Target, a YdhG-like domain-containing protein from Lactobacillaceae: MKKYNQIEDYLADLAPMQLEVVQIMRELLLDAAPGASEVISYNMPAIKQNGQVLVYFAATKSHLGFYPTAAPIVAFADRLQNYETSKGTIKIPYDRPLPVKLIRDIVAYRIGQAGGAKK

Starting binder, a nanobody (VHH): QVQLVESGGGLVQPGGSLRLSCAASGRLFSAYAINWVRQPPGKGLEWVSGIMGIGGKAVYADSVEGRFTIIRDNDKKMVYLQMTSLKTEDTAVYYCAKDKNDDEFGGGDFESEGQGTQVTVSS

Predicted complex (target, then binder):
Amino acid sequence: MKKYNQIEDYLADLAPMQLEVVQIMRELLLDAAPGASEVISYNMPAIKQNGQVLVYFAATKSHLGFYPTAAPIVAFADRLQNYETSKGTIKIPYDRPLPVKLIRDIVAYRIGQAGGAKK
Amino acid sequence: QVQLVESGGGLVQPGGSLRLSCAASGRLFSAYAINWVRQPPGKGLEWVSGIMGIGGKAVYADSVEGRFTIIRDNDKKMVYLQMTSLKTEDTAVYYCAKDKNDDEFGGGDFESEGQGTQVTVSS
């Protein structure tokens, strides 16, 4: 299995449609989490803030995988009814517009959760 | 977030052509599906056409299919509506808009962000 050390290596392996969607998702997530950094974690792109990974995302053959952890999926269940979900996973089909506001709101929830979880 | 400004309207005769422009400013334009909607005199908003940001899929209302073409240029942050074979029924104020929910494509509720551009088709 190929291991990625940086996001540029991950992007280089993507098909054109996957690359387009991942690039837009990167821009969206960095806009939603000002000051966050991009990392590779679990061998996929992730957005990290204040030492904590907020969300992960990866292009698959059929969809963009969005991995905000389990808690947001429970909290946003009413707004996720038209998406296929599992624990920690939201599947975003390539043939639908990115749900920009929903993604931003989930990231904001993760930011608040991470800040409130400080010990 | 994204702000949209319409232009290019005018007075044309039936059978004529016009190209409307929608200029975007702000962030994440490429992520949004962009729609043209119109308001005929004395009527509510009517969806005309929409185009995805990713992949460029375009859809049209039955009343304009074959006559109108929606075109998108993400580098210039522009969406165009090329209108041909115009009819008096196409007279309306035209707006470009994103869907309120961002996850719908065509036919949904829309945020009207600009002043619109008047298209008048009259002999």
């Amino acid at each position: 299995m190929k291991k990625y050390n940086q996001i540029e290596d991950y992007l280089a392996d993507l098909a054109p449609m996957q690359l387009e969607v991942v690039q837009i998702m990167r821009e969206l997530l960095l806009d939603a989490a000002p000051g966050a950094s991009e990392v590779i974690s679990y061998n996929m792109p992730a957005i990290k803030q204040n030492g904590q990974v907020l969300v992960y995302f990866a292009a698959t053959k059929s969809h963009l995988g969005f991995y905000p952890t389990a808690a947001p999926i429970v909290a946003f269940a009413d707004r996720l009814q038209n998406y296929e979900t599992s624990k920690g996973t939201i599947k975003i089909p390539y043939d639908r517009p990115l749900p920009v506001k929903l993604i931003r709101d989930i990231v904001a929830y993760r930011i608040g959760q991470a800040g409130g979880a400080k010990k | 977030q994204v702000q949209l400004v319409e232009s290019g309207g005018g007075l044309v005769q039936p059978g004529g052509s016009l190209r409307l422009s929608c200029a975007a400013s702000g962030r994440l334009f490429s992520a949004y599906a962009i729609n043209w909607v119109r308001q005929p005199p004395g009527k509510g908003l009517e969806w005309v056409s929409g185009i995805m940001g990713i992949g460029g899929k375009a859809v049209y209302a039955d009343s304009v299919e074959g006559r109108f073409t929606i075109i998108r240029d993400n580098d210039k942050k522009m969406v165009y509506l090329q209108m041909t074979s115009l009819k008096t029924e196409d007279t309306a104020v035209y707006y470009c808009a994103k869907d309120k929910n961002d996850d719908e494509f065509g036919g949904g509720d829309f945020e009207s962000e600009g002043q619109g551009t008047q298209v008048t088709v009259s002999s």

The site on the target combines helical residues (E20, V21, I24, E27, L28, D31, V100, K101, L102 and R104) with loop residues (Y83 and the stretch from Y94 to P99). Numbering runs sequentially along each chain and follows no antibody scheme. Every structure and binding outcome here comes from computation, not from experiment. Each variant is made from the running best, initially the starting nanobody, which has no reliably predicted position on the target.

## Variant 1: G55→M

Binder G55 lies in CDR2 and has no assignable contacts. Relative to the running best, G55→M is predicted to disfavor complex formation. The nanobody still lacks a settled pose, so contacts cannot explain the result. G55 stays.

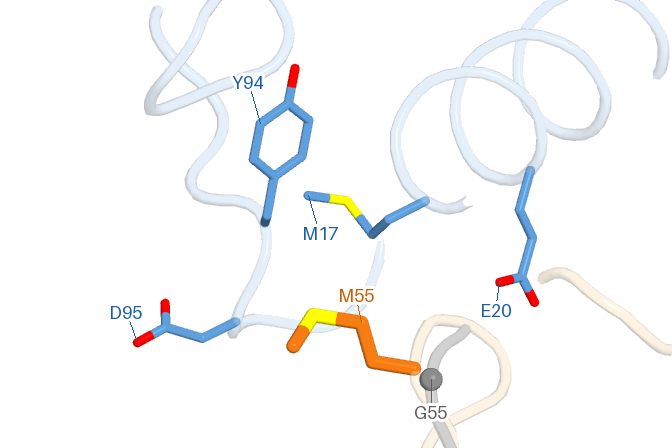
G55→M, with the old residue in gray, the new one in orange and target M17, E20, Y94 and D95 in blue. Each close-up shows one of several predicted models, with close polar atoms joined by dashes; the text goes by what most predictions agree on, which may be fewer bonds.

## Variant 2: D103→L

Binder D103, in an acidic stretch of CDR3, likewise has no known partner. In terms of predicted binding, D103→L makes the binder inferior to the running best. Trading the charge for a hydrophobic side chain yields no dependable pose to interpret, and the mutation is dropped.

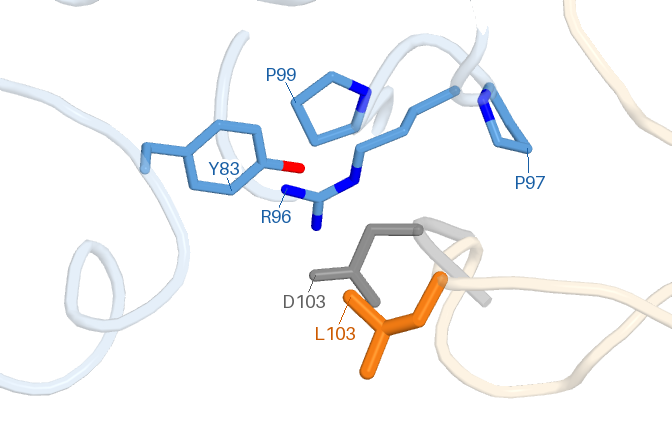
D103→L with target Y83, R96, P97 and P99.

## Variant 3: I54→T

I54→T puts a smaller, polar side chain at a CDR2 position whose contacts are undefined. Predicted binding to the target is improved. The nanobody now takes a definite pose, with T54 resting against target E20, V21 and I24. Threonine may suit this partly charged, partly hydrophobic patch better than isoleucine does. This variant becomes the running best.

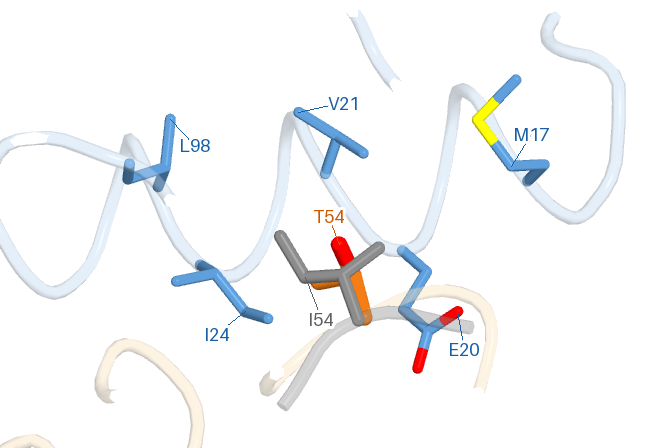
I54→T with target M17, E20, V21, I24 and L98.

## Variant 4: D102→F

Binder D102, in CDR3, touches target V100 and hydrogen-bonds to the backbone of target K101. In the modelled complex, the D102→F variant binds less favorably than the running best. Its placement becomes uncertain, perhaps because phenylalanine is bulky and cannot make that hydrogen bond. D102 is retained.

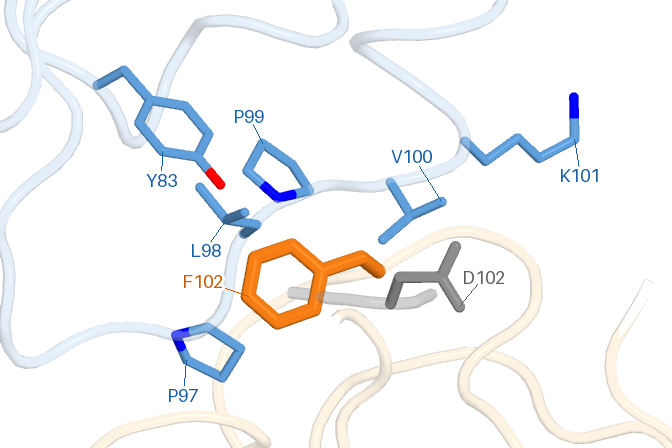
D102→F with target Y83 and P97 through K101.

## Variant 5: T54→H

T54→H replaces the threonine lying against target E20, V21 and I24. The predicted effect on binding is strongly favorable. H54 contacts target E20, V21 and P97 and hydrogen-bonds to the backbone of Y94 and R96. Elsewhere, binder D102 gains a hydrogen bond to the backbone of target V100.

Histidine offers a flat ring for packing and nitrogens that can donate or accept hydrogen bonds, which probably lets it bridge the target's helix and loop. H54 is carried forward.

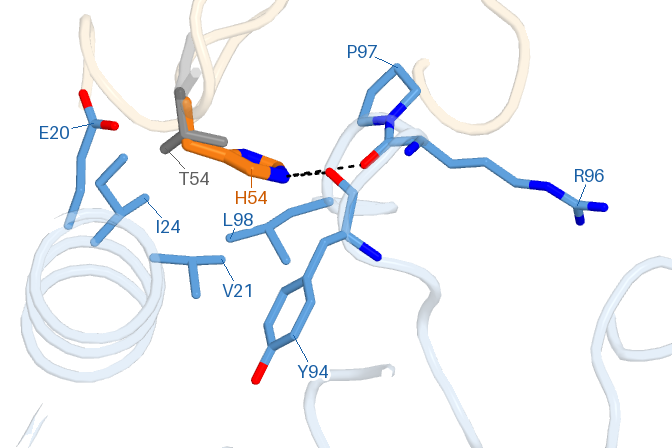
T54→H with target E20, V21, I24, Y94, R96, P97 and L98.

## Variant 6: K57→H

Binder K57, in CDR2, lies against target D95 and hydrogen-bonds to its backbone. Relative to the running best, K57→H is expected to disfavor complex formation. H57 still touches D95 but lacks the hydrogen bond, and binder A33 loses contact with target P97. Histidine may be too short to reach the backbone, and the running best keeps lysine.

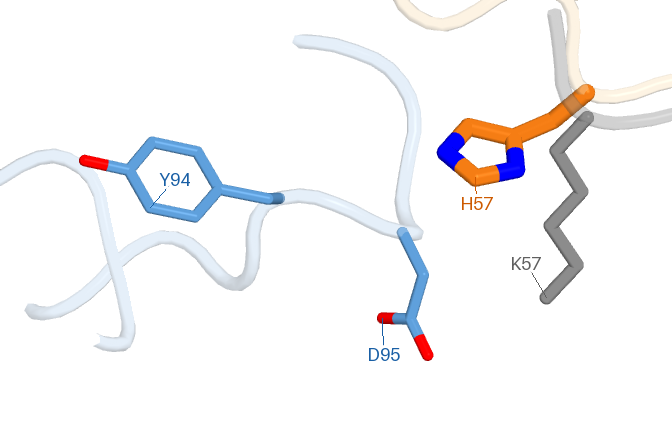
K57→H with target Y94 and D95.

## Variant 7: E104→W

Binder E104, in CDR3, makes no consistent contact with the target. In terms of computed binding, E104→W makes the binder superior to the running best. W104 lies against target P97 and P99. Binder D102 also gains a hydrogen bond to the backbone of target L102, while giving up its packing against V100.

Aromatic rings pair well with proline rings, so the likely benefit is new nonpolar contact from a previously idle position. W104 joins H54 in the running best.

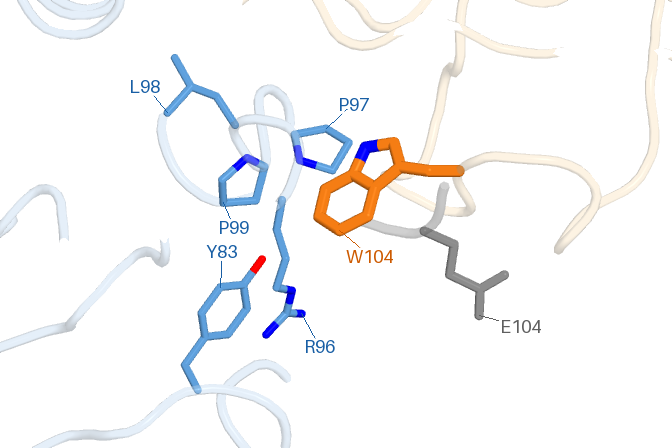
E104→W with target Y83 and R96 through P99.

## Variant 8: D102→N

Binder D102 now sits against target P99 and K101 and hydrogen-bonds to the backbone of V100, K101 and L102. Under D102→N, predicted binding is impaired. N102 instead bonds to the backbone of target L98 and touches V100, and binder W104 loses target P99.

Backbone NH groups at the start of a helix welcome a negative charge. Aspartate probably caps the target helix in this way, which neutral asparagine does less well despite its similar size. D102 stays.

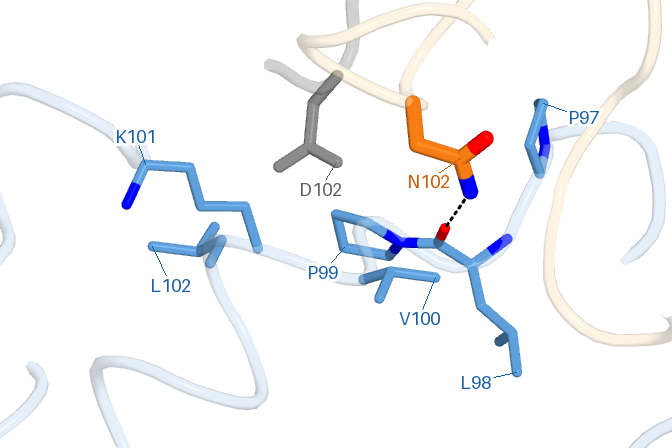
D102→N with target P97 through L102.

## Variant 9: N101→L

Binder N101, in CDR3, only grazes target K101. In the modelled complex, the N101→L variant binds less favorably than the running best. Leucine finds no lasting partner, and binder W104 slips off target P99. The mutation may disturb the loop without burying any hydrophobic surface in return, and it is not kept.

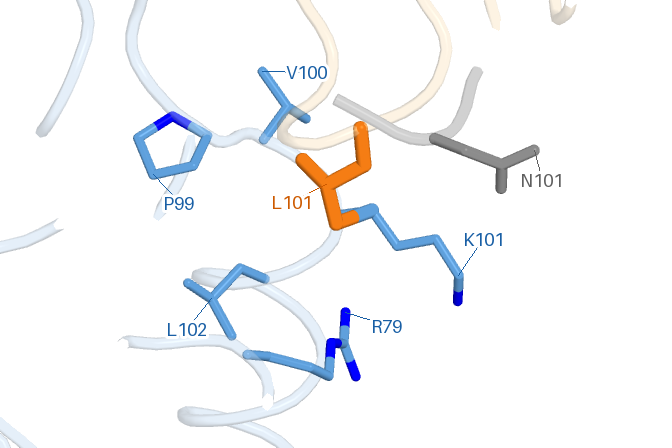
N101→L with target R79 and P99 through L102.

## Variant 10: R27→N

Binder R27, in CDR1, forms a salt bridge with target D31. The computed effect of R27→N on binding is detrimental. N27 hydrogen-bonds to D31, but a short, neutral amide is probably a poor substitute for the charge pair. In CDR3, W104 also loses target P99 and F105 loses target P97. R27 remains.

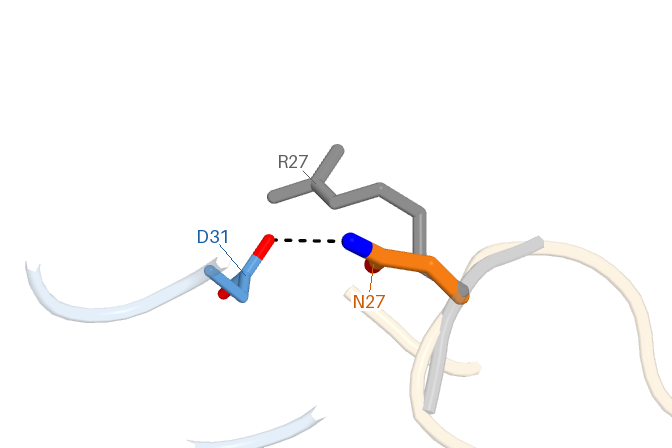
R27→N with target D31.

## Variant 11: D102→K

D102→K reverses the charge of the binder residue that holds the target backbone from V100 to L102. Relative to the running best, it is predicted to disfavor complex formation. K102 has no stable contact, and binder W104 loses target P99. Binder K57 gains packing against target D95 and binder D103 a hydrogen bond to target Y83, but these do not compensate. A positive charge presumably sits badly at the start of a helix, beside target K101. The mutation is discarded.

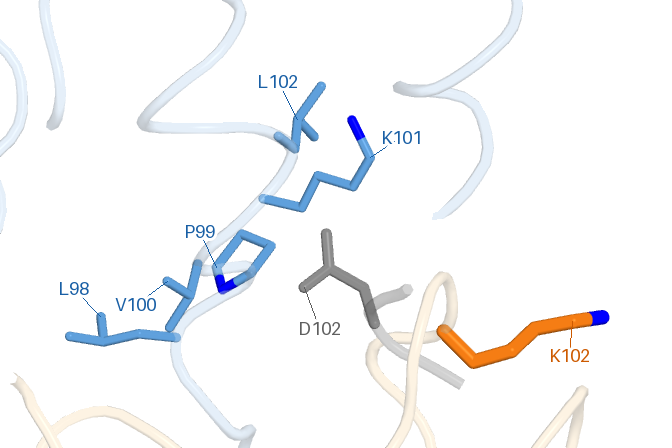
D102→K with target L98 through L102.

## Variant 12: G107→S

Binder G107 belongs to a glycine run in CDR3 and does not steadily touch the target. In terms of predicted binding, G107→S makes the binder inferior to the running best. Serine finds no partner either, and binder W104 again loses target P99. An indirect effect on loop shape is plausible, since glycine allows backbone angles that serine resists. G107 stays.

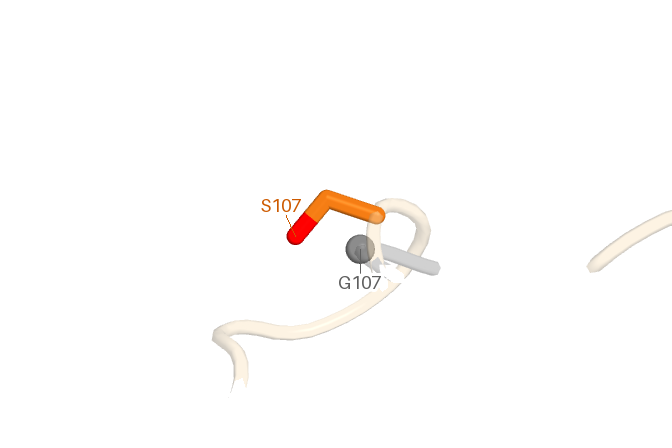
G107→S, with no target residue near enough to be drawn.

## Variant 13: D102→I

D102→I puts a branched hydrophobic residue in place of the aspartate bonded to the target backbone from V100 to L102. Modelled binding is impaired. I102 touches only target P99, which binder W104 no longer does. Packing alone apparently cannot replace the hydrogen bonds, and aspartate is retained.

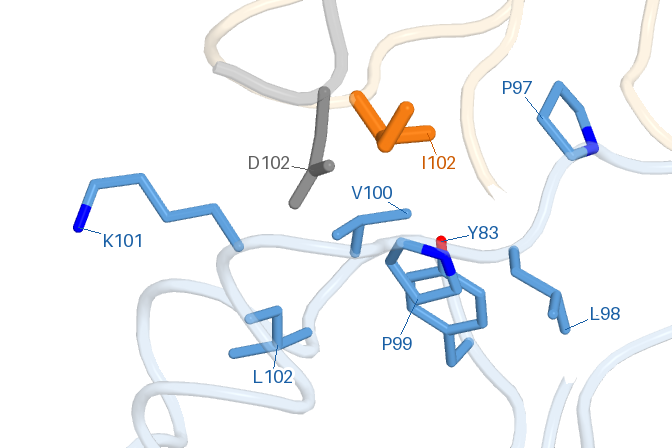
D102→I with target Y83 and P97 through L102.

## Variant 14: G53→L

Binder G53, next to H54 in CDR2, lightly brushes target E20 and I24. In the modelled complex, the G53→L variant binds far less favorably than the running best. The nanobody can no longer be placed reliably. Leucine may crowd the target helix or distort the turn that presents H54, though without a pose neither can be confirmed. G53 is kept.

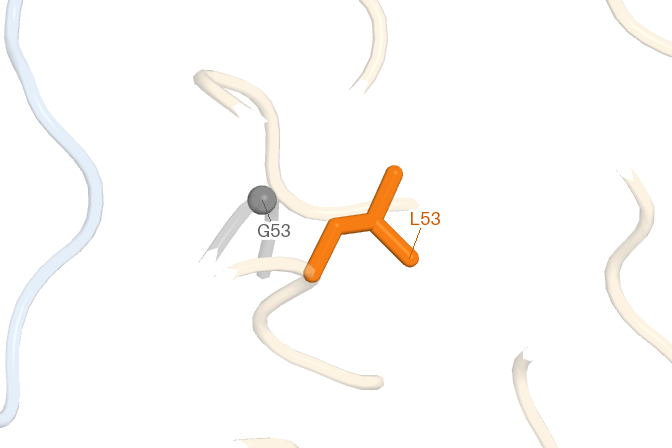
G53→L, with no target residue within drawing range.

## Variant 15: M52→R

Binder M52, in CDR2, lies along target D95, R96 and P97. The predicted effect of M52→R on binding is strongly detrimental. No trustworthy pose remains. Methionine's flexible, nonpolar chain probably fits this loop closely, whereas arginine would bring a positive charge into a packed spot near target R96. M52 stays.

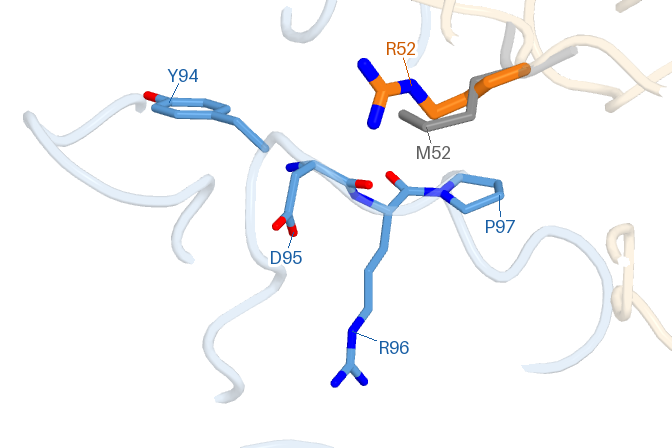
M52→R with target Y94 through P97.

## Variant 16: K100→W

Binder K100, in CDR3, makes only marginal contact with target K101. Relative to the running best, K100→W is expected to disfavor complex formation. W100 does settle against target K101, but binder D102 loses its packing there and its hydrogen bonds to the backbone of target V100 and K101. The new contact seems to displace more valuable ones, and the mutation is dropped.

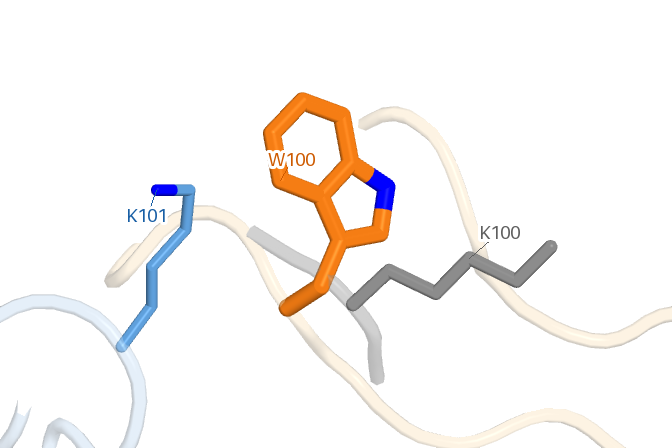
K100→W with target K101.

## Variant 17: H54→I

H54→I restores the starting residue, removing the histidine that touches target E20, V21 and P97 and bonds to the backbone of Y94 and R96. In terms of predicted binding, it makes the binder far inferior to the running best. The pose is lost even with W104 present, which suggests that the polar contacts at position 54 help anchor the whole nanobody. H54 is retained.

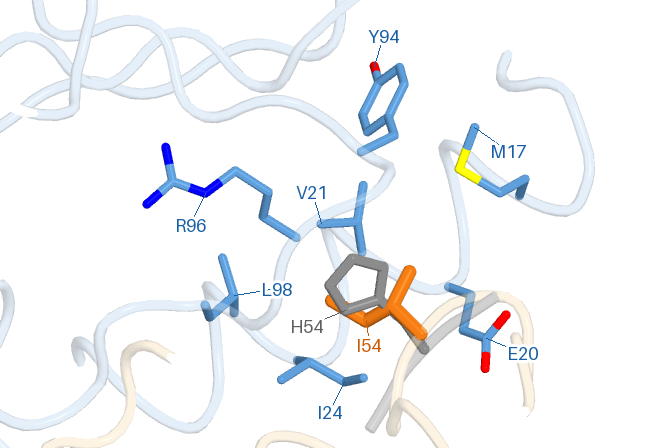
H54→I with target M17, E20, V21, I24, Y94, R96 and L98.

## What this target wants from a binder

The best design overall carries I54→H + E104→W: QVQLVESGGGLVQPGGSLRLSCAASGRLFSAYAINWVRQPPGKGLEWVSGIMGHGGKAVYADSVEGRFTIIRDNDKKMVYLQMTSLKTEDTAVYYCAKDKNDDWFGGGDFESEGQGTQVTVSS

It has a well-defined modelled interface and is predicted to bind far better than the starting nanobody.

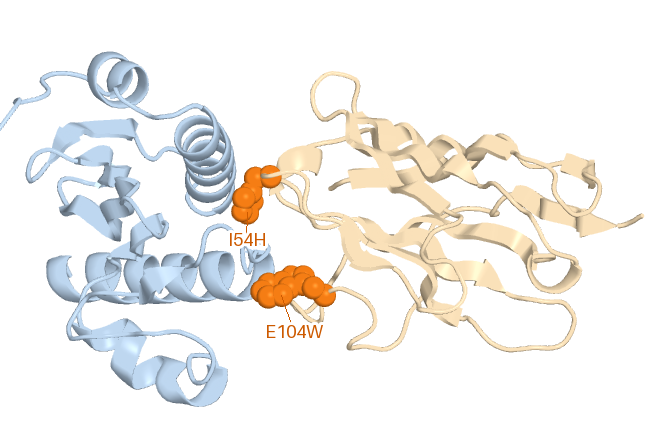
The final complex, with the target in pale blue, the binder in pale orange and the side chains that differ from the start as orange spheres.

The predictions favor a binder that hydrogen-bonds to the target backbone between Y94 and L102 while covering the prolines in that stretch. At binder position 54 they favor histidine, a polar ring spanning helix and loop, well ahead of threonine, which in turn beats isoleucine. At 102 they favor aspartate, the likely helix cap, over asparagine, lysine, isoleucine and phenylalanine. At 104 they prefer tryptophan to glutamate, for contact with target P97 and P99.

Around this core, the predictions favor keeping the binder's nonpolar M52 against the target loop, tiny G53 beside the helix, long K57 reaching the backbone of target D95, and positive R27 paired with target D31. Other modelled contacts are untested by mutation: binder L28 with target E27, L28 and D31, binder S30 with target I24, binder Y32 with target V100, and binder A33 and F105 with target P97. The backbone of binder G55 also hydrogen-bonds to target E20.

The largest predicted losses come from CDR2, with arginine at 52, leucine at 53 or isoleucine at 54. The predictions also argue against treating CDR3 positions with little target contact as free to change, since the mutations tried at 100, 101 and 107 each cost contacts made by binder D102 or W104.